# Mutating a nanobody against a DUF2442 domain protein

A tyrosine on a helix near the C-terminus marks this binding site, which also includes two phenylalanines and a run of acidic side chains. The target is a DUF2442 domain-containing protein from an unclassified member of the Spirochaetota, and the sequence may cover only one domain. The binder is a 126-residue nanobody.

Target sequence: MLKIKDIKWVNGYKIKVLFDGNNEKICDLSDFLEKGDFVELKDISLFKQFRNTGLSIEWPNELDLSSDTLFYIGN

Starting nanobody: EVQLVESGGGLVQAGDSLRLSCTASGRSIYSSAVAWFRQAPGKEREFVSVILDVLGKTDYADSVRGRFSISADSAKNTVYLQMNSLKPEDTAVYYCAVDRVIRVNGVDLPENYKHWGQGTQVTVSS

Predicted starting complex, target first:
Amino acid sequence: MLKIKDIKWVNGYKIKVLFDGNNEKICDLSDFLEKGDFVELKDISLFKQFRNTGLSIEWPNELDLSSDTLFYIGN
Amino acid sequence: EVQLVESGGGLVQAGDSLRLSCTASGRSIYSSAVAWFRQAPGKEREFVSVILDVLGKTDYADSVRGRFSISADSAKNTVYLQMNSLKPEDTAVYYCAVDRVIRVNGVDLPENYKHWGQGTQVTVSS
């Protein structure tokens, strides 16, 4: 799995992910929030409380996405 | 607590169809990788199919591609496996499994799935 060097909030439900090897992608997570377990992250203050684990992004409510998922959805 | 219940197994003839269901509680199948694995007597658990509903992505083991179809109904929190043109080689206990982490690589590896159903028996006679 790709290592995540840094994650920054951009605006709305978009994050900027810096991967190992200086690859940078913008990930729009809006689709994840439309239904299912991630709906709680529509609260932007909770959304912004993400943490970089090095191989995933995690939120305080125990939701996470792997680095390869972020790479897949990123532009 | 995440729980998975499979149903729809049975005894059928070669060439018949069956539809398996996997209903989840405690976790949304929309926000999960949901997979079917199967295990024949004396063999290791093998990957059958996966759905990543939030990504609109499905995949299949080569042995079932074109015959099996996986789908999801998020309103019922249920994943289906439609099994057509069944063969005696498809005889196995079928398990559904859920990965807490959505991943696009390694979806065919049983060790990546944290929660498993009890299984449903499918027997295909010649």
């Amino acid at each position: 799995m790709l290592k995540i060097k840094d994650i920054k909030w951009v605006n709305g439900y978009k994050i900027k992910v810096l991967f190992d090897g200086n690859n940078e992608k913008i990930c729009d997570l809006s689709d994840f929030l439309e239904k299912g377990d991630f709906v709680e992250l529509k609260d932007i203050s909770l959304f912004k409380q993400f943490r970089n684990t090095g191989l995933s992004i995690e939120w305080p409510n125990e939701l996470d996405l792997s680095s390869d998922t972020l790479f897949y959805i990123g532009n | 607590e995440v729980q998975l219940v499979e149903s729809g197994g049975g005894l059928v003839q070669a060439g018949d169809s069956l539809r398996l269901s996997c209903t989840a509680s405690g976790r949304s199948i929309y926000s999960s990788a949901v997979a079917w694995f199967r295990q024949a007597p004396g063999k290791e658990r093998e990957f059958v199919s996966v759905i990543l509903d939030v990504l609109g992505k499905t995949d299949y083991a080569d042995s079932v591609r074109g015959r099996f179809s996986i789908s999801a109904d998020s309103a019922k929190n249920t994943v289906y496996l439609q099994m057509n043109s069944l063969k005696p080689e498809d005889t196995a206990v079928y398990y559904c499994a859920v990965d807490r982490v959505i991943r696009v690589n390694g979806v065919d590896l049983p060790e990546n799935y944290k929660h498993w159903g009890q299984g449903t028996q499918v027997t295909v006679s010649s």

All structures and binding effects here came from a prediction model, and none was measured in a laboratory. Numbering runs sequentially along each chain and follows no antibody scheme.

At the start, the nanobody's CDR1 lay against target residues Lys35 to Phe38, and CDR2 touched the target's Phe32 and Tyr72. CDR3 followed the target from Glu62 along a strand and onto the helix bearing Tyr72. Every variant was made by mutating the best nanobody so far, called the working design, and was compared with it.

## Variant 1: S31R

Ser31 in CDR1 hydrogen-bonded to the backbone of the target's Asp37 and packed against its Phe38. The arginine variant came out behind in the prediction, with no reliable placement on the target. Although the nearby acids might seem to suit a positive charge, arginine was probably too long for a spot so close to the target backbone.

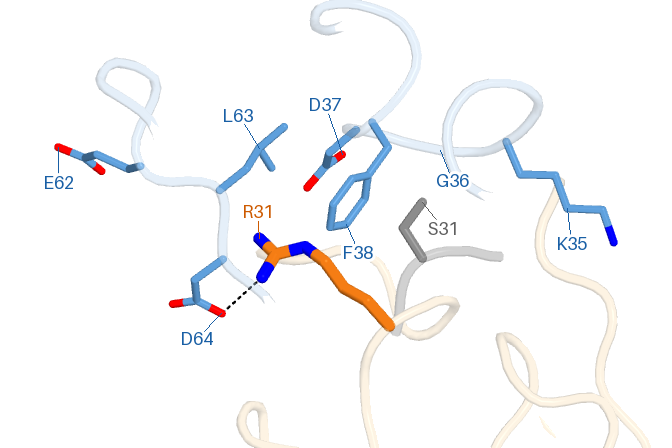
S31R near target Asp37 and Phe38, with the old side chain in gray, the new one in orange and target residues in blue. Here and below, any dashes link polar atoms that lie close in one sampled model; the text counts only contacts that most of the models share.

## Variant 2: S31F

The same serine, with its contacts to target Asp37 and Phe38, became phenylalanine. This was predicted to bind more weakly, and the model could not settle on a binding mode. With both a charged and an aromatic replacement behind, the position seemed to need a small polar residue.

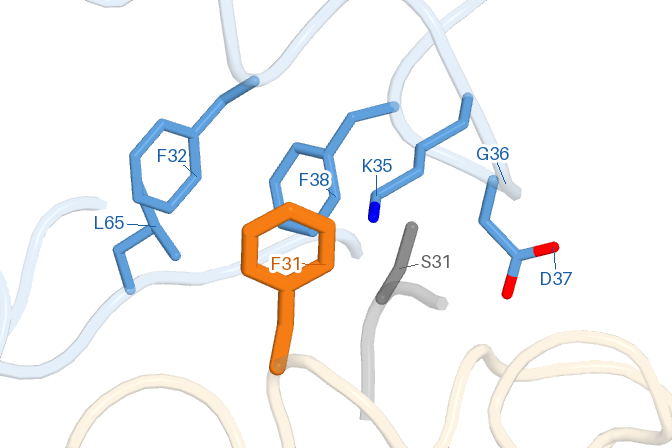
S31F among target Phe32, Asp37 and Phe38.

## Variant 3: V101A

Val101 in CDR3 rested against the target's Ser66. Trimming it to alanine was predicted to destabilize the complex. No dependable structure emerged, but alanine plausibly covered too little of the target strand.

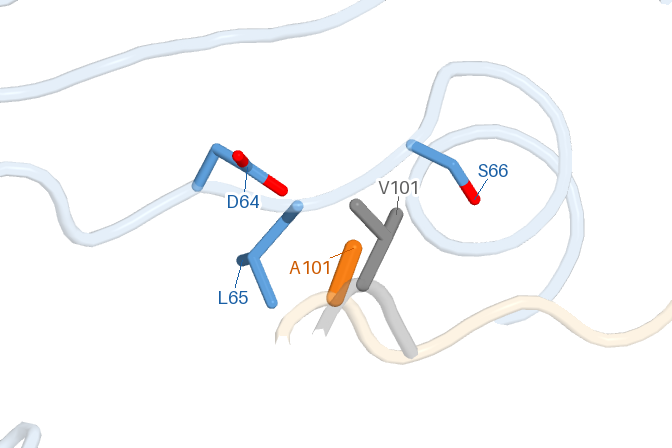
V101A beside target Asp64, Leu65 and Ser66.

## Variant 4: V54K

Val54 in CDR2 packed against the target's Phe32. With lysine there, the design fell behind in the prediction and its docking became uncertain. A flexible, charged side chain was likely a poor substitute for a compact hydrophobic one against that ring.

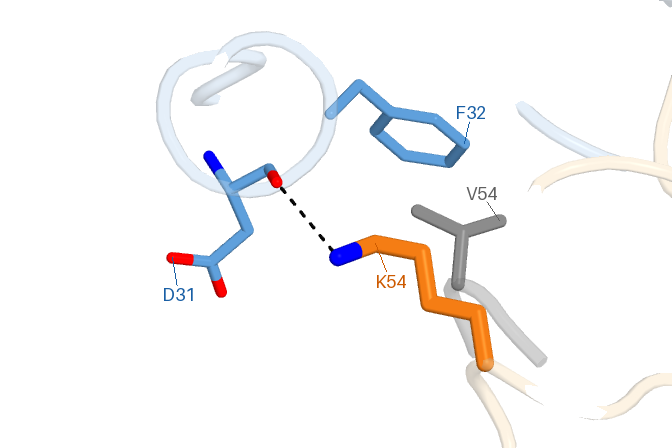
V54K next to target Asp31 and Phe32.

## Variant 5: L55W

Leu55 in CDR2 touched both Phe32 and Tyr72 on the target. Tryptophan was predicted to bind more weakly and gave no trustworthy arrangement of the chains. Aromatic neighbors do not guarantee room for another ring, and the indole may have been too bulky.

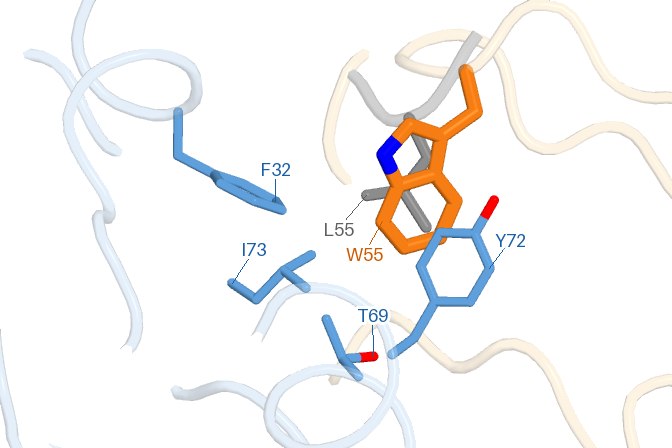
L55W with target Phe32, Thr69, Tyr72 and Ile73.

## Variant 6: L55E

Here glutamate replaced the leucine that lay against target Phe32 and Tyr72. The mutation was predicted to destabilize the complex, leaving the nanobody's position unresolved. Burying a carboxylate against a nonpolar patch costs it its water, which may explain the result.

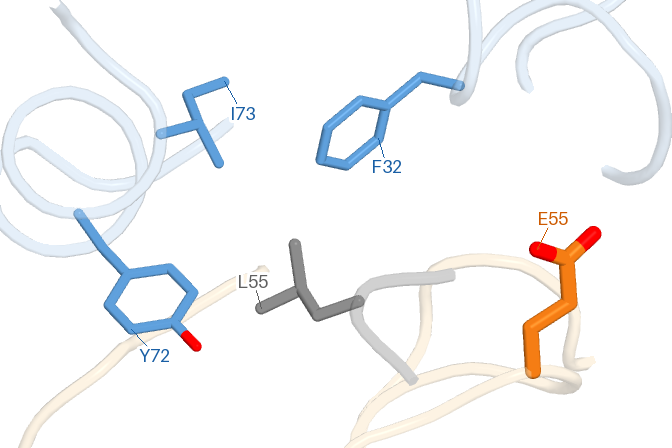
L55E, laid onto the earlier design's pose, near target Phe32, Tyr72 and Ile73.

## Variant 7: L55Q

Glutamine put an uncharged polar group in place of Leu55's contact with the same target rings. It came out behind in the prediction, again without a convincing complex. Charge alone therefore could not account for the series, which suggested a need for a hydrophobic side chain of about leucine's size.

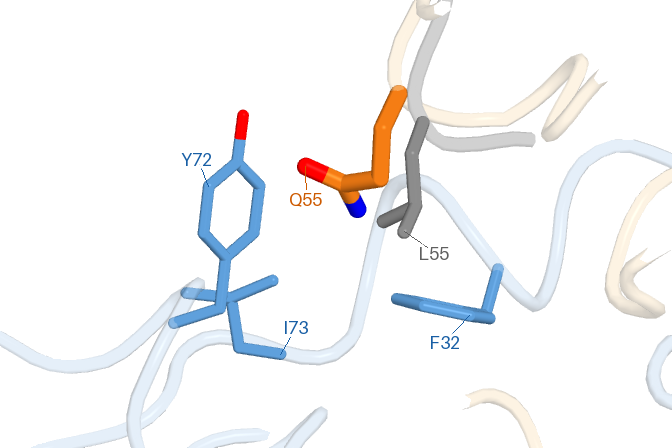
L55Q facing target Phe32, Tyr72 and Ile73.

## Variant 8: V104E

Val104 in CDR3 packed against the target's Asp68 and Tyr72 and made a backbone hydrogen bond to Asp68. The glutamate variant came out about level in the prediction, so the starting nanobody remained the working design.

Glu104 kept all those contacts, perhaps because its methylenes could pack while its charge pointed away. Elsewhere, the nanobody's Val54 gained target Phe38, and its Ile102 gained backbone-to-backbone bonds with target Asp64 and Ser66. Against that, Ser28 lost its bond to target Asp37, Leu55 left target Tyr72, and Ile102 left target Phe32.

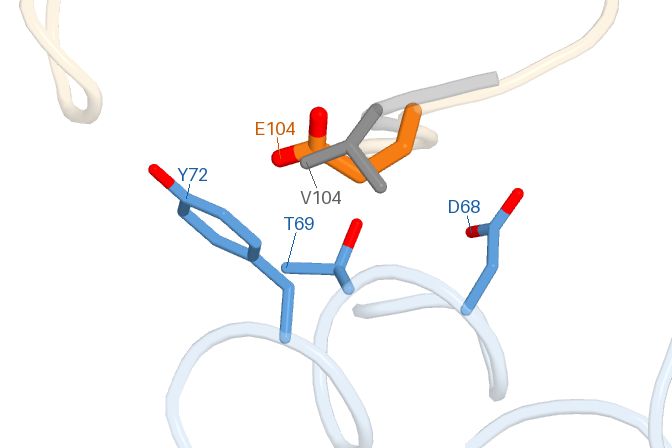
V104E beside target Asp68, Thr69 and Tyr72.

## Variant 9: L52R

Leu52 in CDR2 had no consistent contact with the target. With arginine in its place, the nanobody was predicted to bind far more tightly, and this became the working design.

Arg52 made no lasting contact either. The nanobody's Val54 picked up target Phe38, Leu55 traded target Tyr72 for Thr69, and Ile102 left target Phe32 while gaining a backbone-to-backbone bond with Asp64. Ser28 lost its bond to target Asp37. Most of these shifts also appeared with V104E, so they did not explain the gain. An indirect effect on loop shape, or attraction to the acidic surface, was possible.

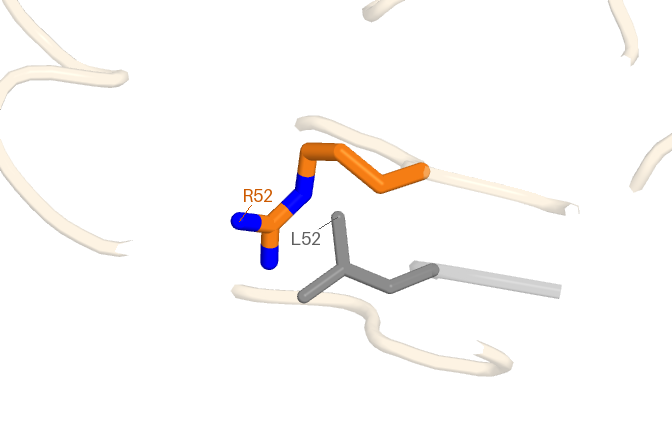
L52R, with no target residue close enough to be drawn.

## Variant 10: V101R

In the new working design, Val101 packed against the target's Asp64 and Ser66. Arginine was predicted to stabilize the complex and was carried forward.

Arg101 kept that packing, added a salt bridge to target Asp64, and reached target Ser56 for packing and a hydrogen bond. The nanobody's Arg27 also gained a salt bridge to target Glu62. Where alanine had offered less than valine, arginine apparently supplied both length and a complementary charge.

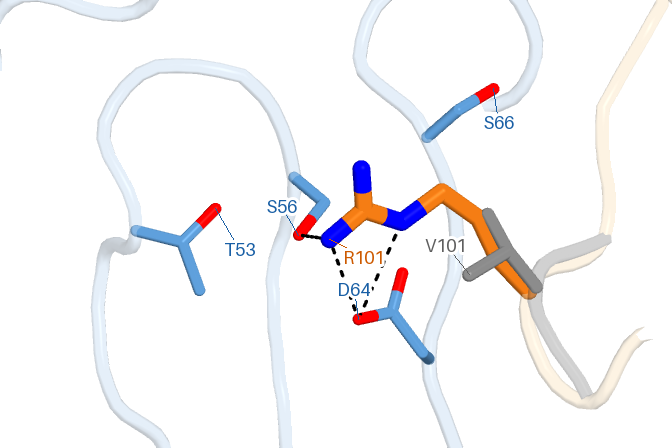
V101R with target Thr53, Ser56, Asp64 and Ser66.

## Variant 11: V104I and P110I

Both mutations lay in CDR3. Val104 packed against target Asp68, Thr69 and Tyr72 and kept its backbone bond to Asp68, while Pro110 had no regular target partner. The pair came out ahead in the prediction, and both joined the working design.

Ile104 made the same contacts as valine, and Ile110 stayed clear of the target. The nanobody's Arg27 lost its bridge to target Glu62, and Ile102 lost packing against target Phe38. Fuller coverage of the helix or a change in loop flexibility might have helped, but neither mutation was tested alone.

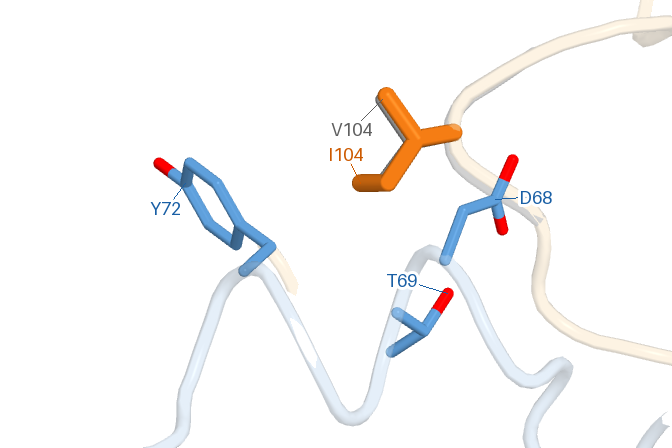
V104I against target Asp68, Thr69 and Tyr72.

## Variant 12: R100W and I104D

Arg100 in CDR3 formed salt bridges with target Glu58 and Asp64 and a hydrogen bond to the backbone of Glu62. Ile104 lay against target Asp68, Thr69 and Tyr72, with a backbone bond to Asp68. Together, the mutations were predicted to destabilize the complex severely, and no credible binding mode remained.

Tryptophan could not form those salt bridges, and aspartate may have held its charge closer to target Asp68 than the tolerated glutamate had. Either or both could have been responsible.

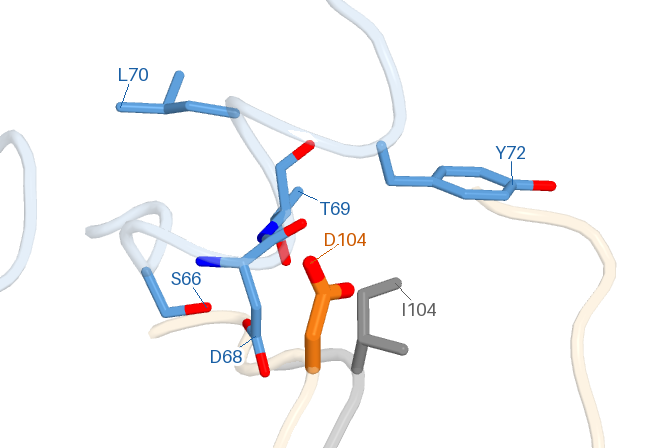
I104D, laid onto the earlier design's pose, near target Ser66, Asp68, Thr69 and Tyr72.

## Variant 13: R27G

By this point, Arg27 in CDR1 only grazed target Asp37, Asn61, Glu62 and Leu63. The glycine variant was predicted to bind more weakly.

Gly27 merely brushed target Asp37, and the larger change was in CDR3. There, Arg100 gave up target Glu58, Glu62 and Asp64 for a salt bridge with Asp37. Arg27 may have helped keep that other arginine in place by occupying the space near Asp37.

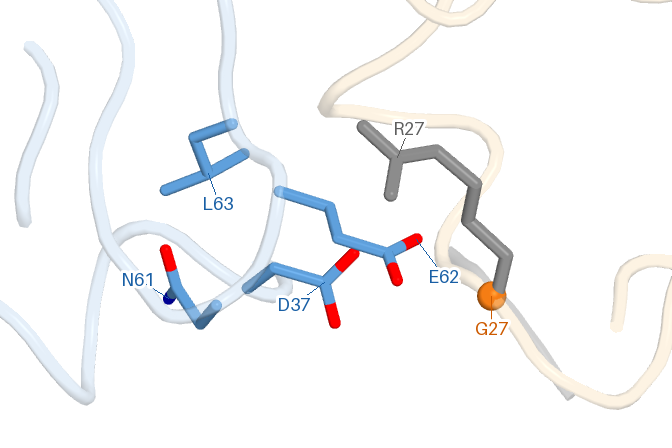
R27G near target Asp37, Asn61, Glu62 and Leu63.

## Variant 14: R101H

Arg101 packed against target Ser56, Asp64 and Ser66, with a hydrogen bond to Ser56 and a salt bridge to Asp64. Histidine came out far behind in the prediction.

His101 still touched and hydrogen-bonded to target Asp64, but the salt bridge and the contacts with both serines disappeared. The neighboring Ile102 also lost a backbone bond to target Ser66. The shorter, mostly neutral ring apparently matched neither arginine's reach nor its charge.

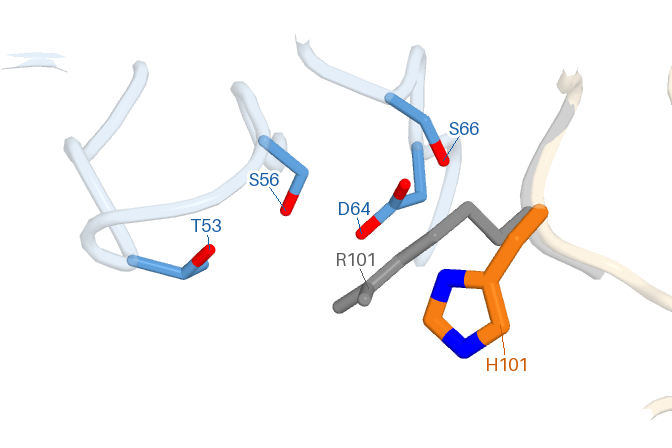
R101H with target Thr53, Ser56, Asp64 and Ser66.

## Variant 15: S28K

Ser28 in CDR1 packed against target Gly36 and had regained its backbone hydrogen bond to Asp37. Lysine was predicted to destabilize the complex. Lys28 kept both interactions and added packing against target Asp37, though no salt bridge, so the contacts did not account for the drop.

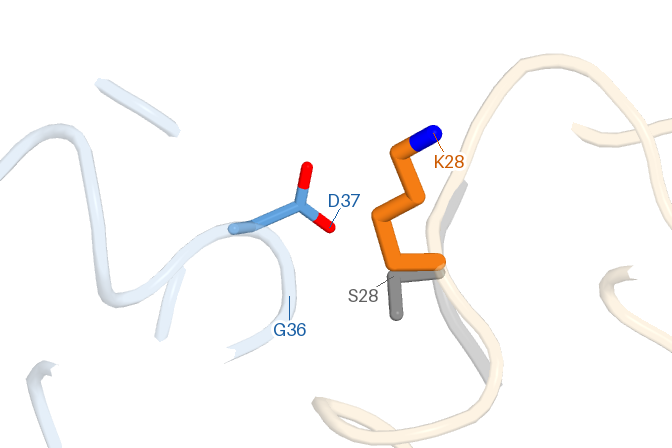
S28K beside target Gly36 and Asp37.

## Variant 16: R27H and R103Y

Arg27 in CDR1 lightly touched target Asp37 and Asn61 to Leu63, while Arg103 in CDR3 packed against target Ser66. The double mutant was predicted to bind far more weakly and could not be placed with confidence. Removing two positive charges beside an acidic surface was a plausible cause, though the mutations' effects could not be separated.

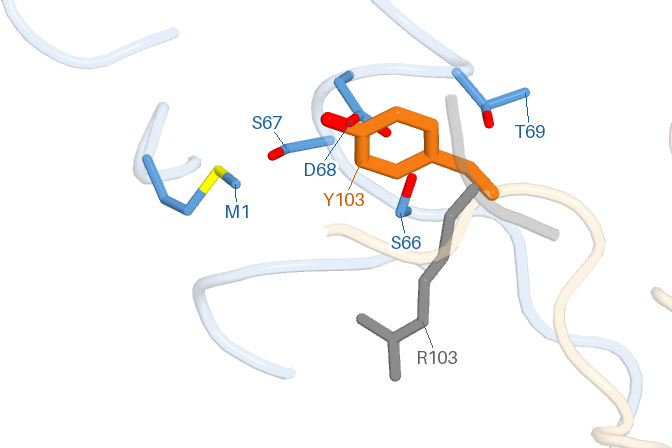
R103Y, laid onto the earlier design's pose, near target Ser66, Ser67, Asp68 and Thr69.

## The final design and what the target wants

The best design was variant 11, carrying L52R, V101R, V104I and P110I. It came out far ahead of the starting nanobody in the prediction, with a confidently modelled interface.

Final nanobody: EVQLVESGGGLVQAGDSLRLSCTASGRSIYSSAVAWFRQAPGKEREFVSVIRDVLGKTDYADSVRGRFSISADSAKNTVYLQMNSLKPEDTAVYYCAVDRRIRINGVDLIENYKHWGQGTQVTVSS

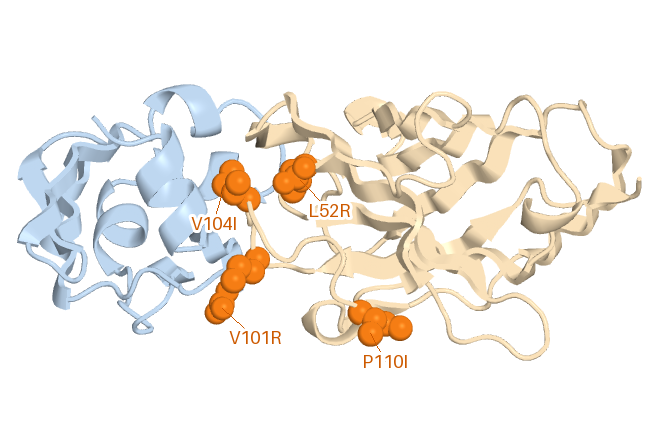
The whole final complex, with the target in pale blue, the nanobody in pale orange and side chains that differ from the start as orange spheres.

The predictions favored a positively charged CDR3 along the target's acidic strands. Arg100 paired with target Glu58 and Asp64, and Arg101 with target Asp64 and Ser56. The nanobody's Ile102 bonded backbone to backbone with target Asp64 and Ser66, Arg103 rested on target Ser66, and Ile104 and Asn105 held target Asp68. Position 104 also met target Tyr72 and accepted valine, isoleucine or glutamate.

In CDR2, the model preferred the modestly sized hydrophobic Val54 and Leu55 against target Phe32, with Lys57 resting on target Tyr72. In CDR1, it preferred serines at 28 and 31 beside target Gly36 and Asp37, while Tyr30 covered target Lys35. Arginines at nanobody positions 27 and 52 were favored despite little or no direct contact.

The changes to avoid, by these predictions, were large residues at nanobody position 31, polar or oversized ones against target Phe32, and alanine or histidine at nanobody position 101. Added positive charge was no general remedy, since the mutations that supplied it at nanobody positions 28, 31 and 54 all came out behind.